The target is the cysteine-rich CPCC domain-containing protein from Oerskovia douganii.

Target sequence: MTVGSARPENFPCPCCGYLVFESRPGSQSICPVCFWEDDEMQLRWPLLAGCSNKVSLVEAQANYQLLGASEERFLTKVRIAEKCESRSPGWRVIDLSRDIFEATLESWRPWPKDRVVLYWWTPQFWNLHPRLD

Starting antibody Fv, numbered sequentially along each chain: VH: QVQLQQSGPELVRPGVSVKISCKGSGHSSTRHVTHWVRQSHVKSLEWIGVIRVNDGEANYNQRFKGKATMTVDKSSSTAYLELARLTSEDSAIYYCSRYDTEDDKLVKYWGQGTTLTVSS VL: DIMLTQSPLSLPVSLGDQASISCRSSQGPLHLNGYSFFEWYLQKPGQSPKLLIYKVSKRSSGVPDRFSGSGSGTDFILKISRVEAEDLGVYYCFQAYGNRITFGGGTKLEIK

Backbone model:
Amino acid sequence: MTVGSARPENFPCPCCGYLVFESRPGSQSICPVCFWEDDEMQLRWPLLAGCSNKVSLVEAQANYQLLGASEERFLTKVRIAEKCESRSPGWRVIDLSRDIFEATLESWRPWPKDRVVLYWWTPQFWNLHPRLD
Amino acid sequence: QVQLQQSGPELVRPGVSVKISCKGSGHSSTRHVTHWVRQSHVKSLEWIGVIRVNDGEANYNQRFKGKATMTVDKSSSTAYLELARLTSEDSAIYYCSRYDTEDDKLVKYWGQGTTLTVSS
Amino acid sequence: DIMLTQSPLSLPVSLGDQASISCRSSQGPLHLNGYSFFEWYLQKPGQSPKLLIYKVSKRSSGVPDRFSGSGSGTDFILKISRVEAEDLGVYYCFQAYGNRITFGGGTKLEIK
Repeated sequence: MTVGSARPENFPCPCCGYLVFESRPGSQSICPVCFWEDDEMQLRWPLLAGCSNKVSLVEAQANYQLLGASEERFLTKVRIAEKCESRSPGWRVIDLSRDIFEATLESWRPWPKDRVVLYWWTPQFWNLHPRLD
Repeated sequence: QVQLQQSGPELVRPGVSVKISCKGSGHSSTRHVTHWVRQSHVKSLEWIGVIRVNDGEANYNQRFKGKATMTVDKSSSTAYLELARLTSEDSAIYYCSRYDTEDDKLVKYWGQGTTLTVSS
Repeated sequence: DIMLTQSPLSLPVSLGDQASISCRSSQGPLHLNGYSFFEWYLQKPGQSPKLLIYKVSKRSSGVPDRFSGSGSGTDFILKISRVEAEDLGVYYCFQAYGNRITFGGGTKLEIK
């Protein structure tokens, strides 16, 4: 990266929606706003716990809405989003009555080529438009 | 000692609006999610809503939509609750609260309460 | 809306007794959103409420181990193994499930 280059496009934290990650899902980076770790397994299966994050993505979202961090132990570590850290357009918490996720880790469906289709709030969400394999 | 400081008691006539403030001192000024709750003799504790300072996004108890408006001032970390078209049924003590941790355990700090009396 | 029904409304005890307070949620198992927070609070006269128990059974900071919470599904219980004078007051249960949050009506713990 050269000096003076435009800032690379950032990717959203799925727990809080802020554009804090420098790469597509699976970077293992920690969101500074809510302290969620970028684990693609927990994005693809948002009820899955005990991976990079102790809690599932659905639990982490509930914690963030109620407490202000992905887990209570991180309340002293999180910070307010910076001016350059906007929220992904249209981001919202998961609504399990509306959003469709795979039932098990043993899904026959291969990983998508572009993991941004795992973002449930976007028109590109892969479970709105089933893929042919 | 960490405290949430609320604005003082209000005595108002029916039909007007009132705005209650909640400001943290010490480390509570860095918490960015504020809950509002009221307590009356008749209904005891009722959750009004929650607001996040990062985006001013609020979730309201459905019973308070149209009655309550929550806002925040990000620069001062002060939360506000505005109550509109007041009636005697809105007479209550209004609390703000924020979650925090002590020794890796969840705690909750509360304001001292703001008494609202709506009378003619 | 969630309704939390506490029982009993008033619980007279002698110091040193065990006390139990029940809270029942009007929501069945809420599997669609996957998550519920369940808490217990104590409010003494003239004071703001104080958090005692969170996540059904975890004690908040400074809460003595004579307090325990349990429950699952729709039924939750707070137990005090040996009531002391500072335990007197009104106990409230609290549930957050998704964006729906409510308090119970309260149980007054008082000396016989």

All structures and binding changes here are computed predictions, not measurements.

With the starting design as the baseline, what does VH R31F, in CDR-H1, do to binding?

Prediction: Affinity is higher, and this variant becomes the baseline. R31 has no stable contact with the target, and the phenylalanine only grazes target I80. Meanwhile, VH H32 loses its packing against target I80, and VH T101 against target L75. The contacts do not explain the gain.

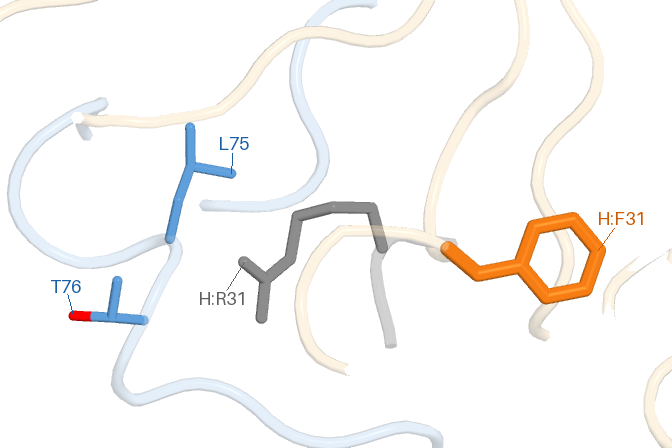
VH R31F near target L75 and T76, with the old side chain gray, the new one orange and target residues blue. The close-ups each come from a single predicted structure, whose polar contacts are dashed; only those that persist from model to model count as bonds in the text.

What happens when VH V53K, N54F and E57Q are combined in CDR-H2?

Prediction: Affinity is far lower, so the baseline stays. K53 packs against target I80, as valine does. F54 lies against target I80, A81 and E82 but cannot make asparagine's hydrogen bonds to target Y64 and the A81 backbone. Q57 reduces a salt bridge with target R87 to a hydrogen bond. VH R52 also loses some of its hold on target Q65 and sits near the like-charged R87. The weakened polar network is a plausible cause, though no single swap can be blamed.

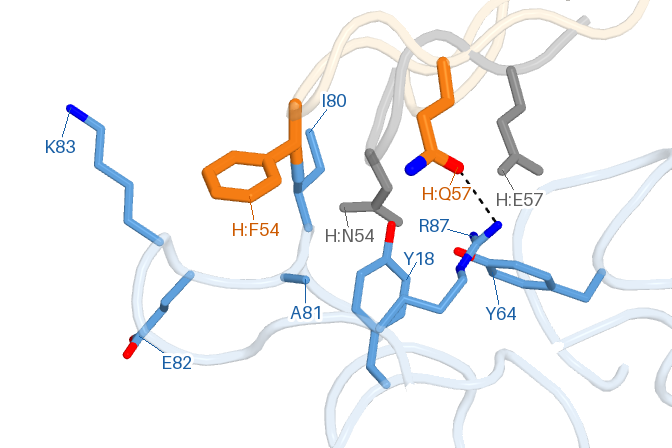
VH N54F and E57Q among target Y18, Y64, I80, A81, E82 and R87.

How does the design fare with VL Y35V in CDR-L1 and VL Y54W in the framework?

Prediction: Affinity is about the same, and neither swap is kept. Y35 hydrogen-bonds to target E59 and packs against E59 and A62. Valine gives up the bond but keeps the packing and adds target V58. The larger W54 rests on target E72, which tyrosine only brushes. Either these changes matter little or they cancel.

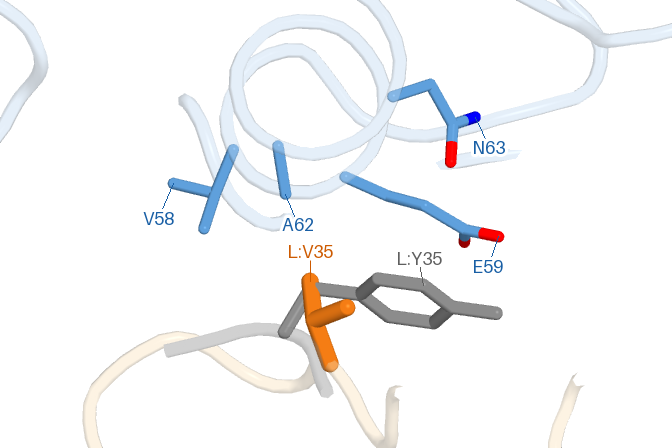
VL Y35V beside target V58, E59, A62 and N63.

What follows from VH E57V in CDR-H2 together with VH L106I in CDR-H3?

Prediction: The pair gives much lower affinity and is dropped. Isoleucine preserves leucine's packing against target L67 and E72, whereas V57 loses the salt bridge and hardly reaches target R87. Again VH R52 sits near R87 and loosens its hold on target Q65. The missing negative charge is the likelier cause, since glutamate may offset repulsion between the two arginines.

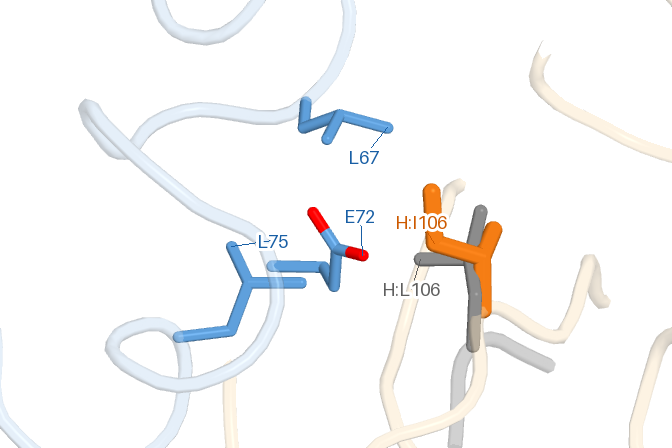
VH L106I with target L67, E72 and L75.

What is the effect of VH E57R in CDR-H2, VH Y99F in CDR-H3 and VL Y54F in the framework?

Prediction: Affinity falls far below the baseline's, and the swaps are discarded. The variant cannot be placed reliably on the target, so its contacts are unknown. In the baseline, VH E57 pairs with target R87, VH Y99 packs against target L67, and VL Y54 skims target E72. Each phenylalanine removes only a hydroxyl, while R57 would face R87 with a like charge. That reversal is the main suspect, although it is not tested alone.

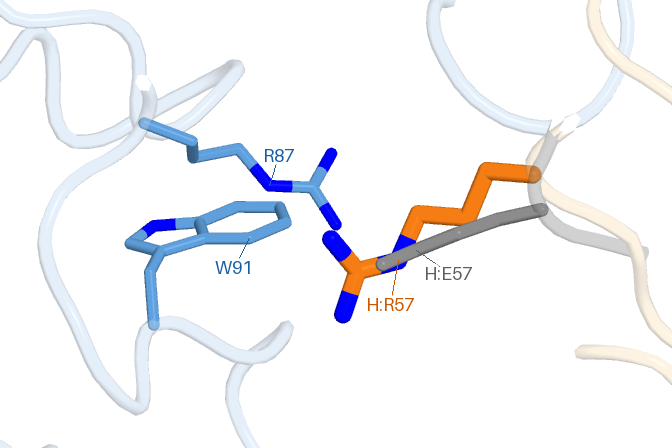
VH E57R near target R87 and W91, with the variant laid onto the baseline's pose.

How does binding respond to VH N54G, in CDR-H2?

Prediction: Affinity is lower, and N54 stays. Asparagine packs against target Y18 and I80 and hydrogen-bonds to target Y64 and the A81 backbone. Glycine loses both bonds and makes only glancing contact. The loss spreads: VH R52 has less contact with target Q65, and VL Y35 loses its bond to target E59. A side chain at VH 54 probably helps anchor the loop.

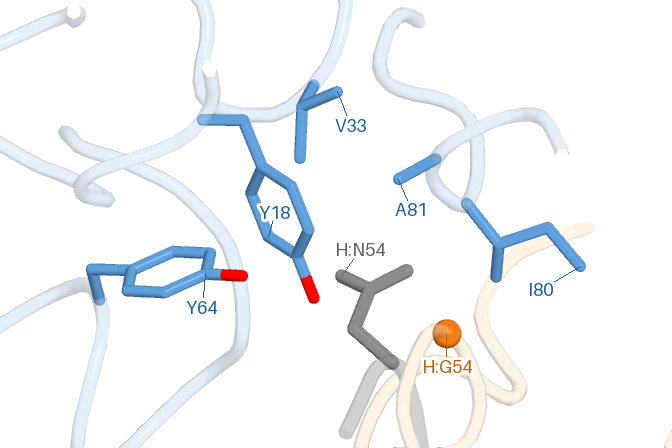
VH N54G among target Y18, Y64, I80 and A81.

What does VH V33M, in CDR-H1, do?

Prediction: Methionine gives lower affinity and is not kept. Valine packs against target L67, while the longer side chain meets target G68 instead. VH R52 loses both hydrogen bonds and its packing with target Q65. A compact residue seems to fit better here, perhaps because extra length disturbs the neighboring contacts.

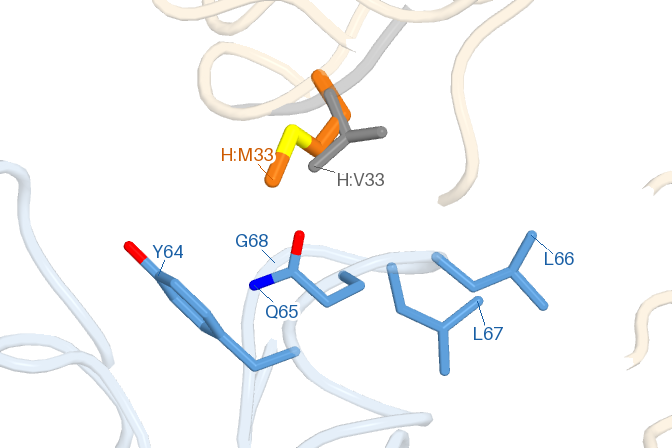
VH V33M beside target Y64, Q65, L66, L67 and G68.

What comes of combining VH N54T in CDR-H2, VL Y35H in CDR-L1 and VL I101L in CDR-L3?

Prediction: The baseline holds, as this variant's affinity is lower. T54 packs against target Y18, I80 and A81 but makes neither of asparagine's hydrogen bonds. H35 still touches target E59 but loses the bond to it and the packing on target A62. L101 sits more fully against target L66 than isoleucine does. The added packing apparently fails to repay the lost contacts, though the swaps cannot be separated.

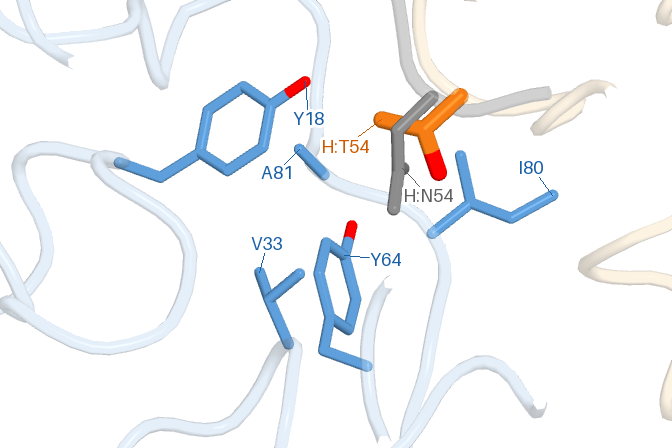
VH N54T with target Y18, Y64, I80 and A81.

How do VH F31L in CDR-H1 and VL Y35T and F37D in CDR-L1 affect binding?

Prediction: Affinity is lower, and all three are left behind. L31 loses phenylalanine's faint touch on target I80, and T35 keeps only packing against target E59. F37 covers target A62, N63, L66 and L67 along a helix, whereas aspartate reaches only L66. Trading a broad ring for a charge beside two leucines is probably costly, but the other swaps may contribute.

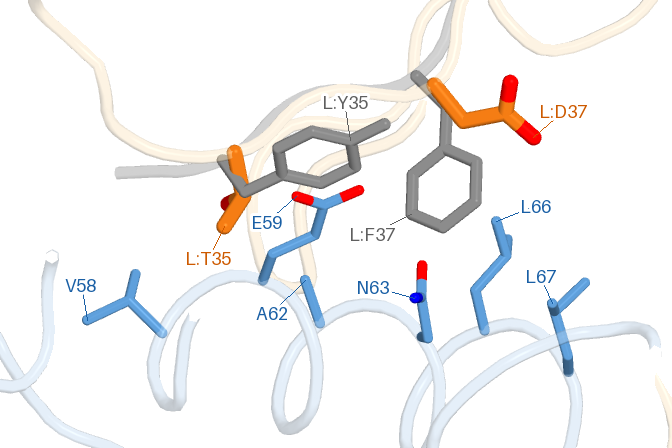
VL Y35T and F37D along target E59, A62, N63, L66 and L67.

What changes with VL G34L, in CDR-L1?

Prediction: Affinity is essentially unchanged, so glycine remains. G34 lightly touches target V58 and L96, and leucine just grazes target E59. VH T101 gains packing on target E72 and L75, while VL F37 loses target A62. The added hydrophobic bulk seems to find little to bury against at this edge.

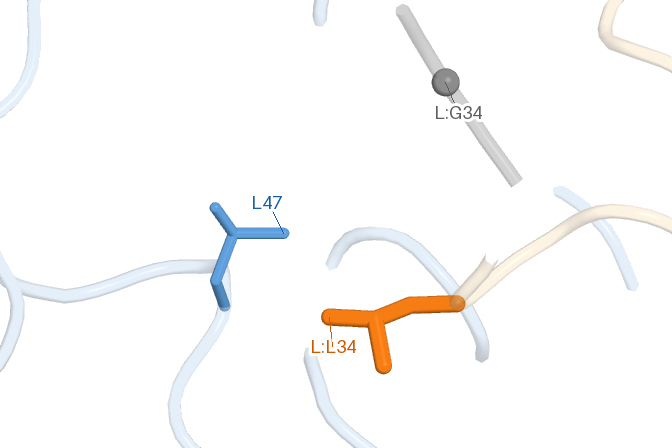
VL G34L near target L47, with the old binder laid onto the new pose.

What results from VH H32Q in CDR-H1 with VH D100T in CDR-H3?

Prediction: Affinity is higher, making this the new baseline. Histidine packs against target V78 and R79. Glutamine packs against target G68 and V78 and hydrogen-bonds to the R79 backbone, its flexible amide suiting an exposed loop. Position 100 only brushes target L75 and T76 before and after. VH D55 loses a hydrogen bond to target Y18 but gains packing on target R87. Q32's new bond is an appealing explanation, yet removing the charge at 100 could also help.

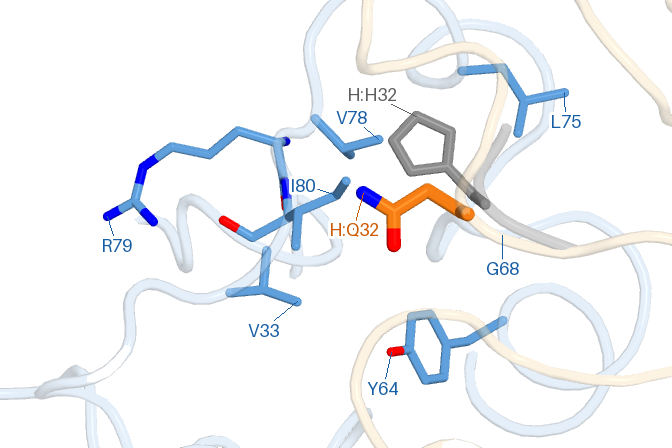
VH H32Q among target V33, G68, V78, R79 and I80.

What happens with VH R52F and N54S in CDR-H2, plus VL L32E in CDR-L1?

Prediction: The variant has higher affinity and takes over as the baseline. F52 trades arginine's hydrogen bonds to target Q65 for packing against target Y64 and Q65, and removes a positive charge from the vicinity of target R87. S54 loses the bonds to target Y18 and Y64 but keeps the one to the A81 backbone, which the glycine, threonine and phenylalanine variants all lack. VH D55 regains its bond to Y18. VL L32 only skims target L96, and glutamate makes no lasting contact. The CDR-H2 pair probably matters most, though neither swap is isolated.

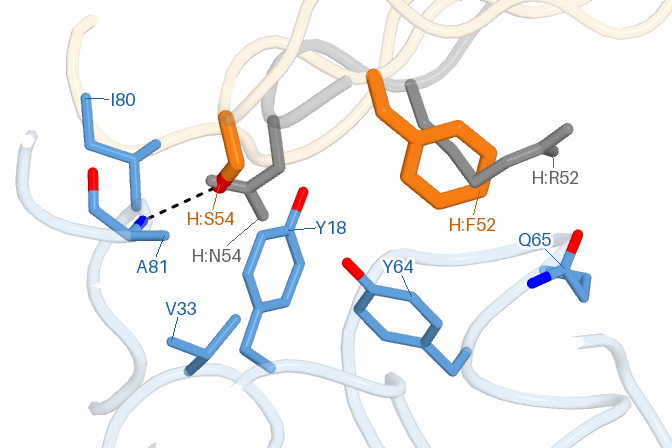
VH N54S and R52F with target Y18, Y64, Q65, I80 and A81.

How does the design respond to VH S54R and D55L, in CDR-H2?

Prediction: Affinity is lower, and the baseline stands. R54 bonds to the backbone of target E82 instead of A81 and leaves target Y18. L55 loses aspartate's salt bridge to target R87 and its hydrogen bond and packing with Y18, although VH E57 picks up a bond to Y18. VH Q32 also loses its bonds to the backbone of target V33 and R79. Removing an acid and adding a base near R87 likely hurts, and arginine's bulk may too.

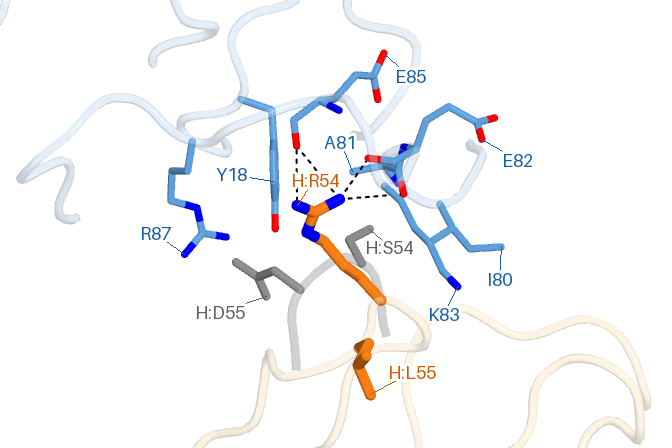
VH S54R and D55L near target Y18, A81, E82 and R87.

What does VL N33S, in CDR-L1, do to binding?

Prediction: Affinity stays about level, and the swap is not adopted. Asparagine has no consistent target contact here, and serine scarcely touches target L47. Exchanging small polar residues at this fringe appears to matter little.

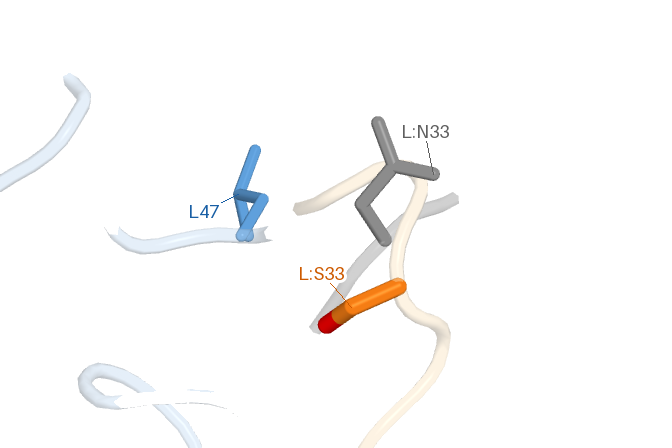
VL N33S near target L47.

The best design carries VH R31F, H32Q, R52F, N54S and D100T, plus VL L32E. Its interface is confidently modelled, and its predicted affinity is far higher than the starting design's.

Final sequence: VH: QVQLQQSGPELVRPGVSVKISCKGSGHSSTFQVTHWVRQSHVKSLEWIGVIFVSDGEANYNQRFKGKATMTVDKSSSTAYLELARLTSEDSAIYYCSRYTTEDDKLVKYWGQGTTLTVSS VL: DIMLTQSPLSLPVSLGDQASISCRSSQGPLHENGYSFFEWYLQKPGQSPKLLIYKVSKRSSGVPDRFSGSGSGTDFILKISRVEAEDLGVYYCFQAYGNRITFGGGTKLEIK

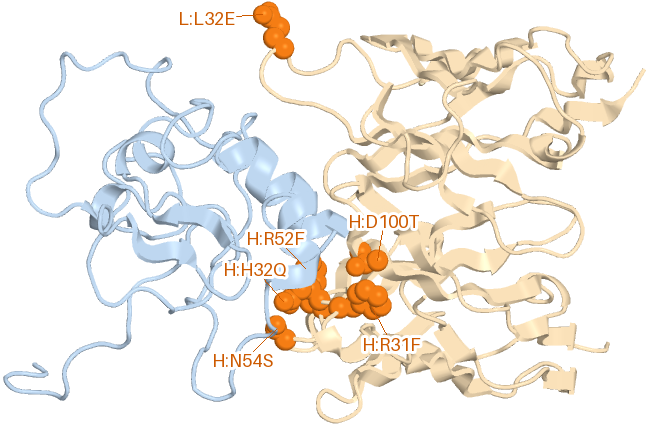
The final complex, with the target pale blue, the binder pale orange and side chains that differ from the start as orange spheres.

The predictions favor a binder that covers the target helix around L66 and L67 with aromatic and compact hydrophobic side chains: VL F37 and A96, and VH V33, Y99 and L106. VH F52 extends this cover to target Y64 and Q65, and VL K55 supplies a positive charge for target E59 and E72. Along the target's R79 to A81 loop, they favor hydrogen bonds to the backbone, from glutamine at VH 32 and a small polar residue such as serine at VH 54. Phenylalanine is preferred over arginine at VH 31, for unclear reasons.

Near target R87, the predictions favor acids at VH 55 and 57. D55 holds the final salt bridge, and the evidence for E57 comes from combined swaps made while VH R52 was present. They argue against losing those charges, lengthening VH 33 to methionine, placing glycine or a bulky residue at VH 54, or putting an acid at VL 37. The swaps at VL 33 and 34 make little predicted difference.